# Reading a minibinder's interface with a PocR domain

The starting design is an 89-residue minibinder that lays its first two helices against a PocR domain-containing protein from Planctomycetota.

Target sequence, possibly one domain of the protein: MEQTGQLKINSEKELISSIQIYLMDILNTHGVIYDVNGSVINEINASSYCKTLRFVSERKDLCQSYSWELSKSAIHFKRPFEDVCPGGLTLLSMPIYLYDNTVIGAHCVAISNPRRSKFCIYDIAAHFNIDAHILWDAVKKTPPILKPILKIARGQVFSTTELLSKIFTHTYALQQREAAIAEKYHCIEEFFKSQKKD

Starting binder sequence: LHFLMRDGRQALRQVLPELNVEPEKANQVMDKMFELSDYYEDKYADDEENKKAIAAEARQEVLDFAREKGLLTDEEINAVRDAFDKLLQ

Structure prediction before any mutation:
């Protein structure tokens, strides 16, 4: 099935984006959806801390590389992975499955507050080669995600990812049906063409 | 310590797929590394002086576990050790 590794989602992109915006606004965080090749299907960043770190350092490549590495692992191992990004946020990356349990991508979402330890923040700032006071001020100015919301964050990511899986499954099924119909009409055309040859 | 343990987990996530380790076995190795990370990070959270030695011990314990449970071959264990050694550079 050549189409299993390449999902075209243009017709569903607005729905996917709306679902991500809803989740990212609730968690005040960053989320990205990757395909199996590492291309970004969609990305929403509502985290003031994450935006500040990426903008001031101009090293969003460190964040993106790590997020993709974690997601690639989730895809390969066919299980969620949770670990800490270079910015000190806990990332959760979940595989996105089709109806036949084929993994077609991953949904990676930050699910924690920034680190509150000065030592940790200073280490992060050194790693990104930025002024530690700027980063520490960003931590202090970032509204904390409340504990009740943190307690349900993994469940929200799971439920949202399950919804994405259903959307991608439906989109894939429609694409297979369209290809089959197109092939049927092609065969009909070739049949009529062959009737005019001698 | 936290970041040293994270680097070890990252090295495992990268090398195990390259070795074509059977997914169920690779998952058990990953689970052990997370278990040891939690244990040592809780126990030695503020031990800055010994953090490198503690992280190195955790990495060796993962390899010992993998050998004991037959999850990785000796060749695969050497490849993982090489990946761990690259963390230092």
């Amino acid at each position: 099935m050549e189409q299993t590794g390449q999902l075209k989602i243009n017709s569903e992109k607005e729905l996917i984006s709306s679902i991500q915006i809803y989740l990212m606004d609730i968690l005040n965080t960053h989320g990205v959806i990757y395909d199996v090749n590492g291309s970004v299907i969609n990305e929403i960043n509502a985290s003031s801390y994450c935006k500040t770190l990426r903008f001031v350092s101009e090293r969003k490549d460190l964040c993106q590389s790590y997020s993709w590495e974690l997601s690639k692992s989730a895809i390969h191992f066919k299980r969620p992975f949770e670990d800490v990004c270079p910015g000190g946020l806990t990332l959760l990356s979940m595989p996105i499955y089709l109806y036949d349990n084929t993994v077609i991508g991953a949904h990676c979402v930050a699910i924690s507050n920034p680190r509150r330890s000065k030592f940790c923040i200073y280490d992060i700032a050194a790693h990104f080669n930025i002024d530690a006071h700027i980063l520490w001020d960003a931590v202090k100015k970032t509204p904390p995600i409340l504990k009740p919301i943190l307690k349900i964050a993994r469940g929200q990511v799971f439920s949202t990812t399950e919804l994405l899986s259903k959307i991608f499954t439906h989109t894939y099924a429609l694409q297979q049906r369209e290809a089959a119909i197109a092939e049927k009409y092609h065969c009909i055309e070739e049949f009529f063409k062959s009737q005019k040859k001698d | 310590l936290h970041f040293l343990m994270r680097d070890g987990r990252q090295a495992l996530r990268q090398v195990l797929p390259e070795l074509n380790v059977e997914p169920e076995k690779a998952n058990q190795v990953m689970d052990k590394m997370f278990e040891l990370s939690d244990y040592y990070e809780d126990k030695y959270a503020d031990d800055e002086e010994n953090k490198k030695a503690i992280a190195a011990e955790a990495r060796q314990e993962v390899l010992d576990f993998a050998r004991e449970k037959g999850l990785l071959t000796d060749e695969e264990i050497n490849a993982v050790r090489d990946a761990f050694d690259k963390l230092l550079q």

All structures and binding effects described here are computed predictions, not laboratory measurements.

On the binder's first helix, R6 hydrogen-bonds to the backbone of target V84 and C85, R9 pairs with target D83, and R13 reaches both E69 and D83 of the target. On the second helix, A26 and M30 meet an aromatic patch formed by target F77 and F81, while N27 and D31 engage target R79. Each mutant is made from the best design so far, called the template, and compared with it.

## The first helix and the target's acidic residues

Binder R13 forms salt bridges with target E69 and D83, hydrogen-bonds to target Y66, and lies against target L70, S73 and F81. What does R13L do?

It is predicted to weaken binding greatly, and the model finds no reliable placement for the mutant. Leucine keeps some hydrophobic surface, but it probably cannot make up for arginine's reach, charge and hydrogen bonds.

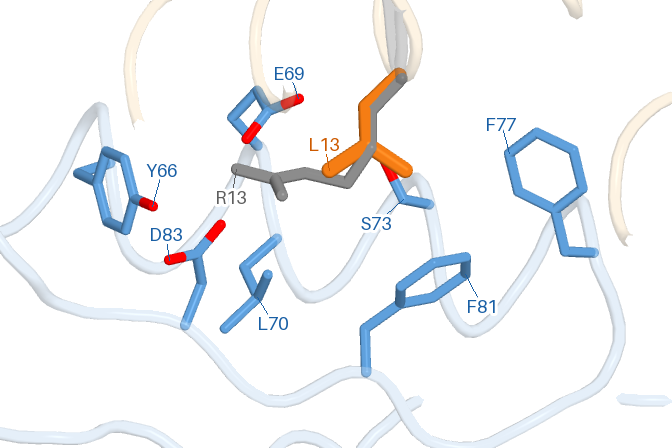
R13L is laid onto the template's pose, with the old side chain gray, the new one orange, and target residues including Y66, E69 and D83 blue. These views use one predicted model apiece and draw its polar contacts as dashes; the text follows the consensus of the predictions, so the two can differ.

What if position 13 keeps its charge through R13K, alongside Q14K and P17D? In the template, Q14 rests on target E69, and P17 on target H76 and F77.

Predicted binding is much weaker, with no dependable pose. Lysine may not reproduce the hydrogen bonding of arginine's broad, flat tip, and aspartate may be a poor neighbor for aromatic rings, but the mutations cannot be judged separately.

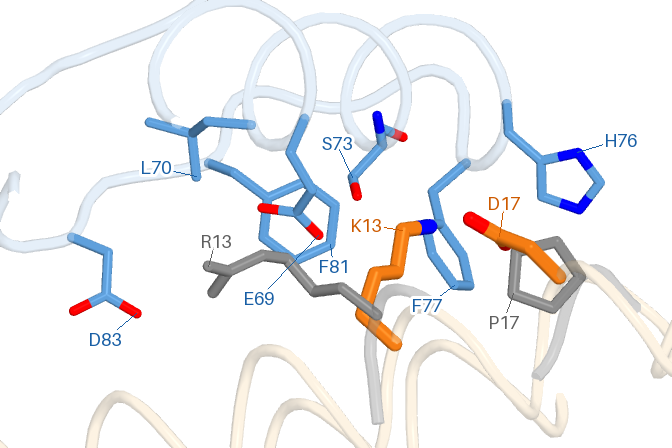
R13K and P17D are overlaid on the template's pose near target E69, H76, F77 and D83.

How do Q14H and L16R fare, given that binder Q14 contacts target E69 and binder L16 only grazes target F77?

This mutant is far less likely to bind, by the model. Its position on the target is uncertain, and the modest original contacts do not explain so large an effect. One possibility is that a charge at position 16 disturbs the binder's own packing.

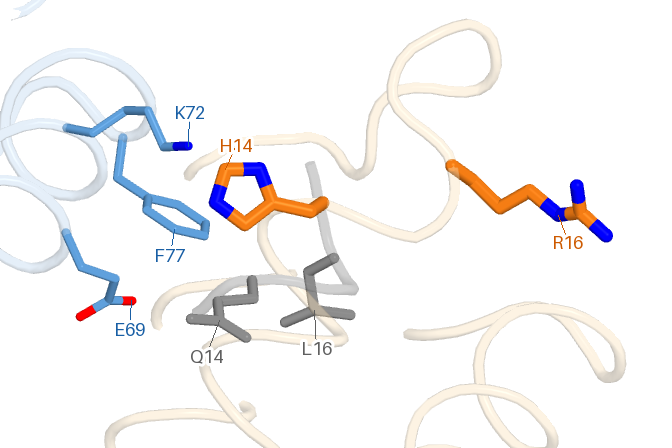
Q14H and L16R appear on the template's pose with target E69, K72 and F77.

Target D83 has a salt bridge with binder R9 and also touches binder F34, on the second helix. What happens when R9E and F34L change both partners?

The pair is predicted to destabilize the complex severely, and no clear arrangement emerges. Glutamate facing aspartate would turn attraction into repulsion, a plausible cause, although losing the ring at position 34 may contribute.

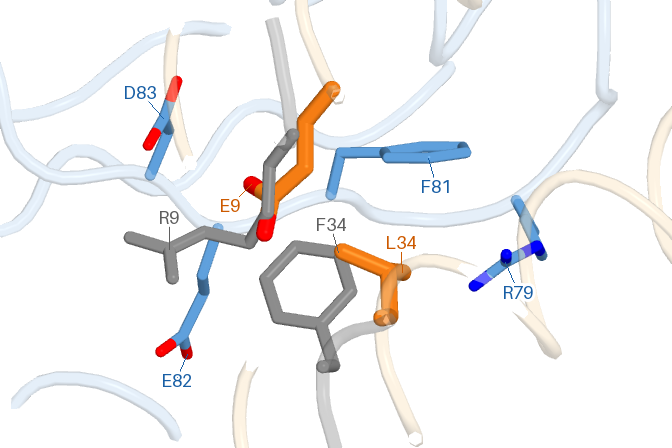
R9E and F34L are shown with target R79, F81, E82 and D83.

## The second helix and the aromatic patch

The methyl group of binder A26 sits against target F77. What comes of enlarging it with A26L?

Predicted binding becomes far weaker, and the model cannot settle on a pose. The space beside the ring probably fits alanine but is too tight for leucine.

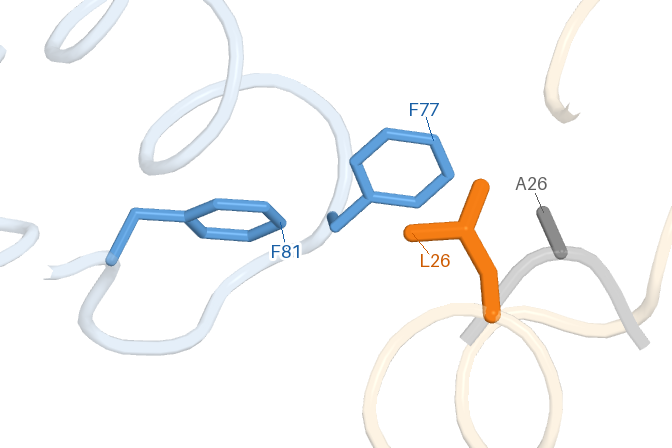
A26L is shown beside target F77 and F81.

Binder M30 lies against target F77 and F81, while F3, on the first helix, just brushes target I124. How does the complex respond to F3E with M30F?

Predicted binding is stronger, and this mutant becomes the template. F30 keeps methionine's aromatic partners, E3 has no lasting contact with the target, and binder H2 leaves target V84. Ring-against-ring packing at position 30 is a reasonable explanation, though neither mutation is tested alone.

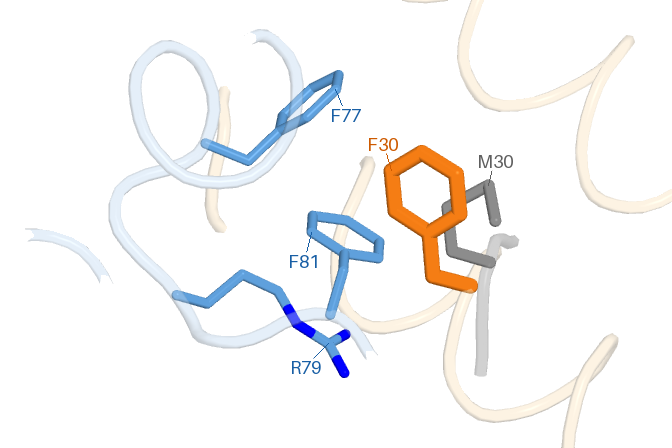
M30F is shown with target F77, R79 and F81.

What follows from combining Q10K, Q14K and F30T? In the new template, Q10 leans on target Y66, Q14 skims target E69, and F30 covers the aromatic patch.

The combination is predicted to weaken binding sharply and yields no trustworthy pose. Threonine is small and polar, so it likely leaves target F77 and F81 poorly covered, but the lysines may share responsibility.

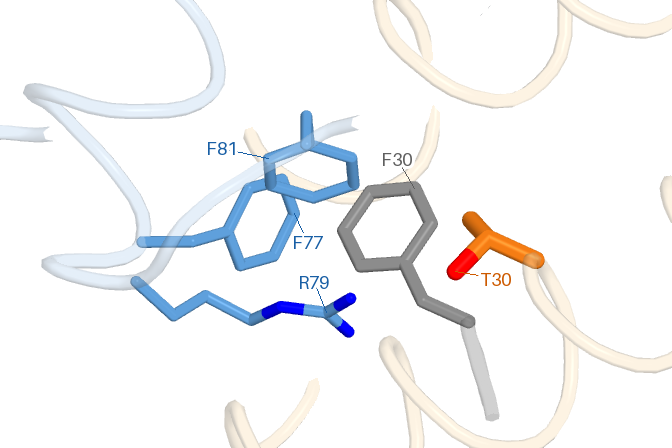
F30T is drawn next to target F77, R79 and F81.

## Around target R79 and the adjoining strand

Binder N27 rests against target R79 in this template. What is the effect of shortening it with N27S?

The mutant is less likely to bind, by the model, so the template keeps N27. Yet S27 still touches target R79 and hydrogen-bonds to it through both side chain and backbone, and binder H2 returns to target V84. These contacts do not explain the decline, a reminder that new hydrogen bonds need not improve a design.

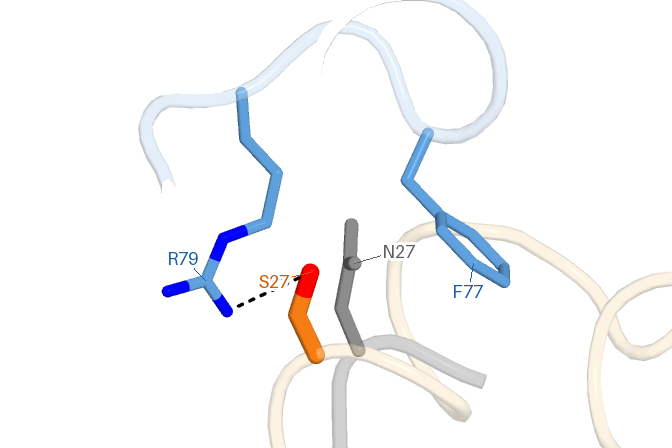
N27S is shown with target F77 and R79.

Binder R6 hydrogen-bonds to the backbone of target V84 and C85, F30 sits on the aromatic patch, and F34 lightly touches target E82 and D83. Where do R6E, F30L and F34M lead?

They are predicted to destabilize the complex greatly, leaving its geometry unresolved. Arginine can donate hydrogen bonds to backbone carbonyls and glutamate cannot, so R6E may release the target strand. The loss of rings at positions 30 and 34 could add to the cost.

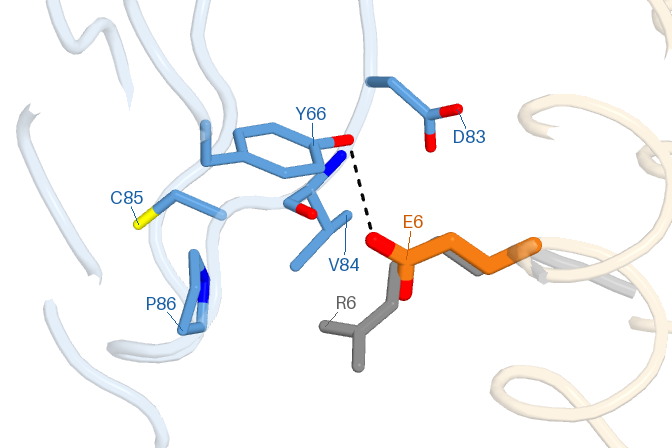
R6E is shown among target Y66, D83, V84, C85 and P86.

Suppose R13H and N27Y put rings in place of the arginine that bridges target E69 and D83 and the asparagine beside target R79. What then?

Predicted binding is much weaker. H13 touches target E69, L70 and F81 and hydrogen-bonds to target S73, but the salt bridges and the bond to target Y66 are gone. Y27 lies against target R79. Elsewhere, binder R6 loses its backbone bond to target V84, though new contacts form with target H76, F77 and P86. As with R13L, the missing arginine network is a likely cause, while tyrosine's share is unknown.

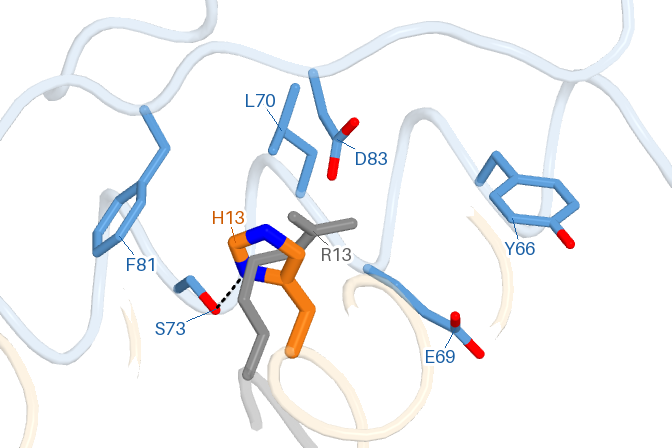
R13H is shown with target Y66, E69, L70, S73, F81 and D83.

N27D keeps the shape of the binder residue touching target R79 and gives it a negative charge. How does that play out?

By the model, this mutant is far less likely to bind, and it has no well-defined pose. Simple charge pairing would suggest the opposite. Perhaps aspartate pays too much to shed water here, or is repelled by binder D31 one helical turn away.

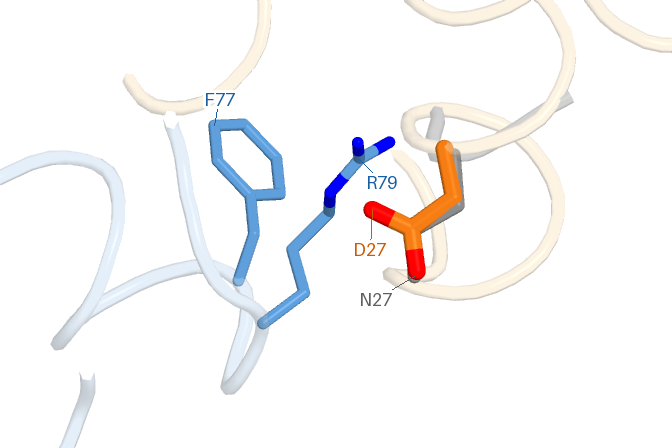
N27D is placed on the template's pose beside target F77 and R79.

## Across both helices

Binder E3 has no stable partner, Q10 contacts target Y66, and N27 contacts target R79. What do E3Y, Q10R and N27S do together?

They are predicted to strengthen binding greatly, and all three pass into the template. Y3 meets target F119, R10 keeps the contact with target Y66 and adds a salt bridge to target E69, and S27 hydrogen-bonds to target R79. Binder R13 loses touch with target S73. Since N27S alone is unfavorable, the gain probably comes from the new aromatic contact, the new charge pair or both, although serine may behave differently in their company.

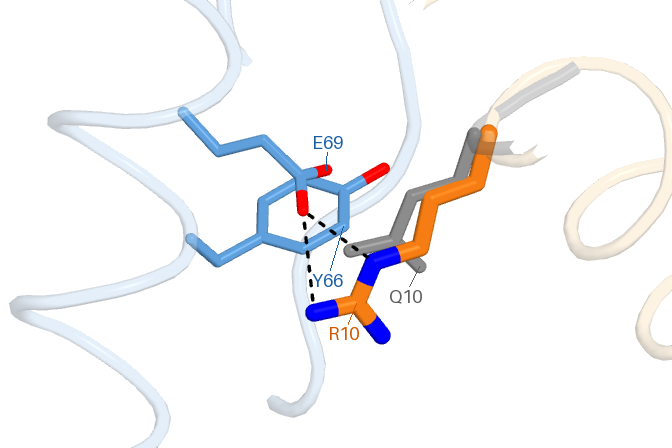
Q10R is shown with target Y66 and E69.

Binder S27 now holds target R79 through side chain and backbone. What does the longer amide introduced by S27Q change?

Predicted binding is far weaker. Q27 still touches and hydrogen-bonds to target R79, but its backbone bond disappears, as does the salt bridge from binder D31 to that arginine. Farther away, binder Y3 gains contact with target D123, while binder H2 and R6 part from target K118 and F119, respectively. The extra length may push target R79 away from its other partners.

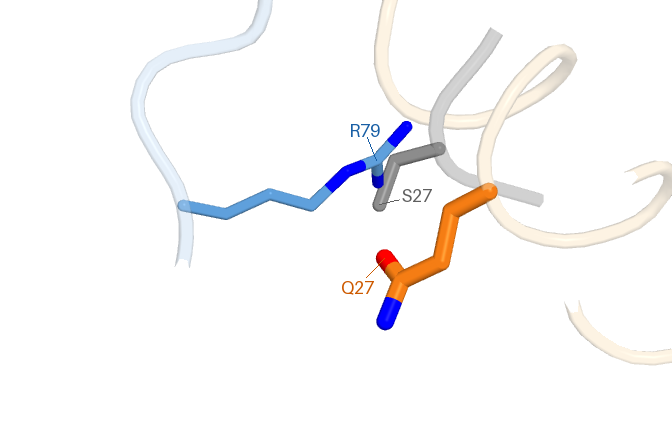
S27Q is shown beside target R79.

## The edge near target H76

Binder P17, toward the end of the first helix, touches target H76 and F77. What happens with P17L?

The mutation is predicted to stabilize the complex and is carried into the template. L17 keeps both contacts and also reaches target K72. New hydrogen bonds join binder N20 to target H76 and binder Y3 to target D123, and binder P23 settles against target F77. Leucine likely offers more packing surface, and removing proline may let the helix end adjust.

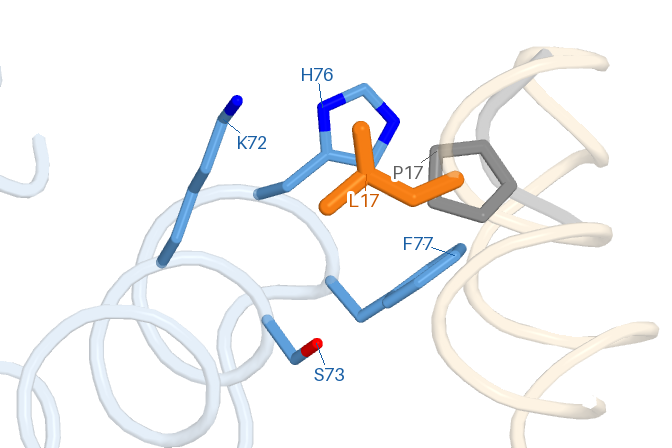
P17L is shown with target K72, S73, H76 and F77.

Nearby, binder L16 makes only glancing contact with target F77, and N20, in the binder's loop, hydrogen-bonds to target H76. How do L16F and N20D compare with the template?

They are predicted to weaken binding, so neither is kept. F16 rests against target F77 and D20 retains the bond to target H76, but binder H2 loses target K118 and F119, and binder Y3 also leaves target F119. The larger ring may shift the binder at the expense of its other end, though the new charge could matter too.

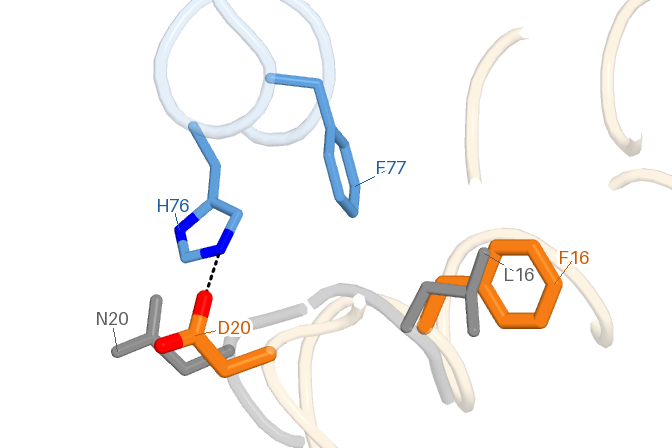
L16F and N20D are shown with target H76 and F77.

## The interface as a whole

The best design overall is the template produced by P17L, whose predicted binding is much stronger than the starting design's. Its net mutations are F3Y, Q10R, P17L, N27S and M30F, and its interface is modelled with confidence.

Final binder sequence: LHYLMRDGRRALRQVLLELNVEPEKASQVFDKMFELSDYYEDKYADDEENKKAIAAEARQEVLDFAREKGLLTDEEINAVRDAFDKLLQ

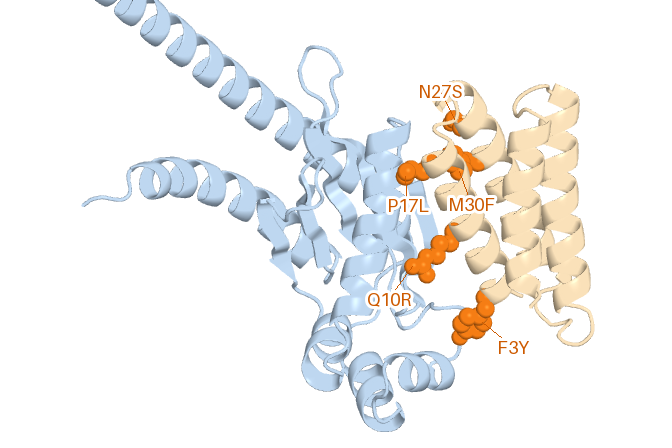
The whole final complex has the target in pale blue and the binder in pale orange, with side chains that differ from the start as orange spheres.

The predictions favor a row of arginines on the binder's first helix: R6 for the backbone of target V84 and C85, R9 and R13 for target D83, and R10 for target E69. The evidence is most direct for R13, since the others change only in combinations. Y3 extends this face to target F119, C120 and D123.

Around target F77 and F81, they favor hydrophobic side chains sized to each binder position: leucine at 17, a small alanine at 26 and probably phenylalanine at 30. Target R79 is best served by a compact, neutral, polar residue at binder position 27, with binder D31 supplying the opposite charge.

By the same predictions, a designer should avoid replacing R13, putting acids at binder positions 6 or 9, crowding position 26, shrinking position 30, or making position 27 long or acidic.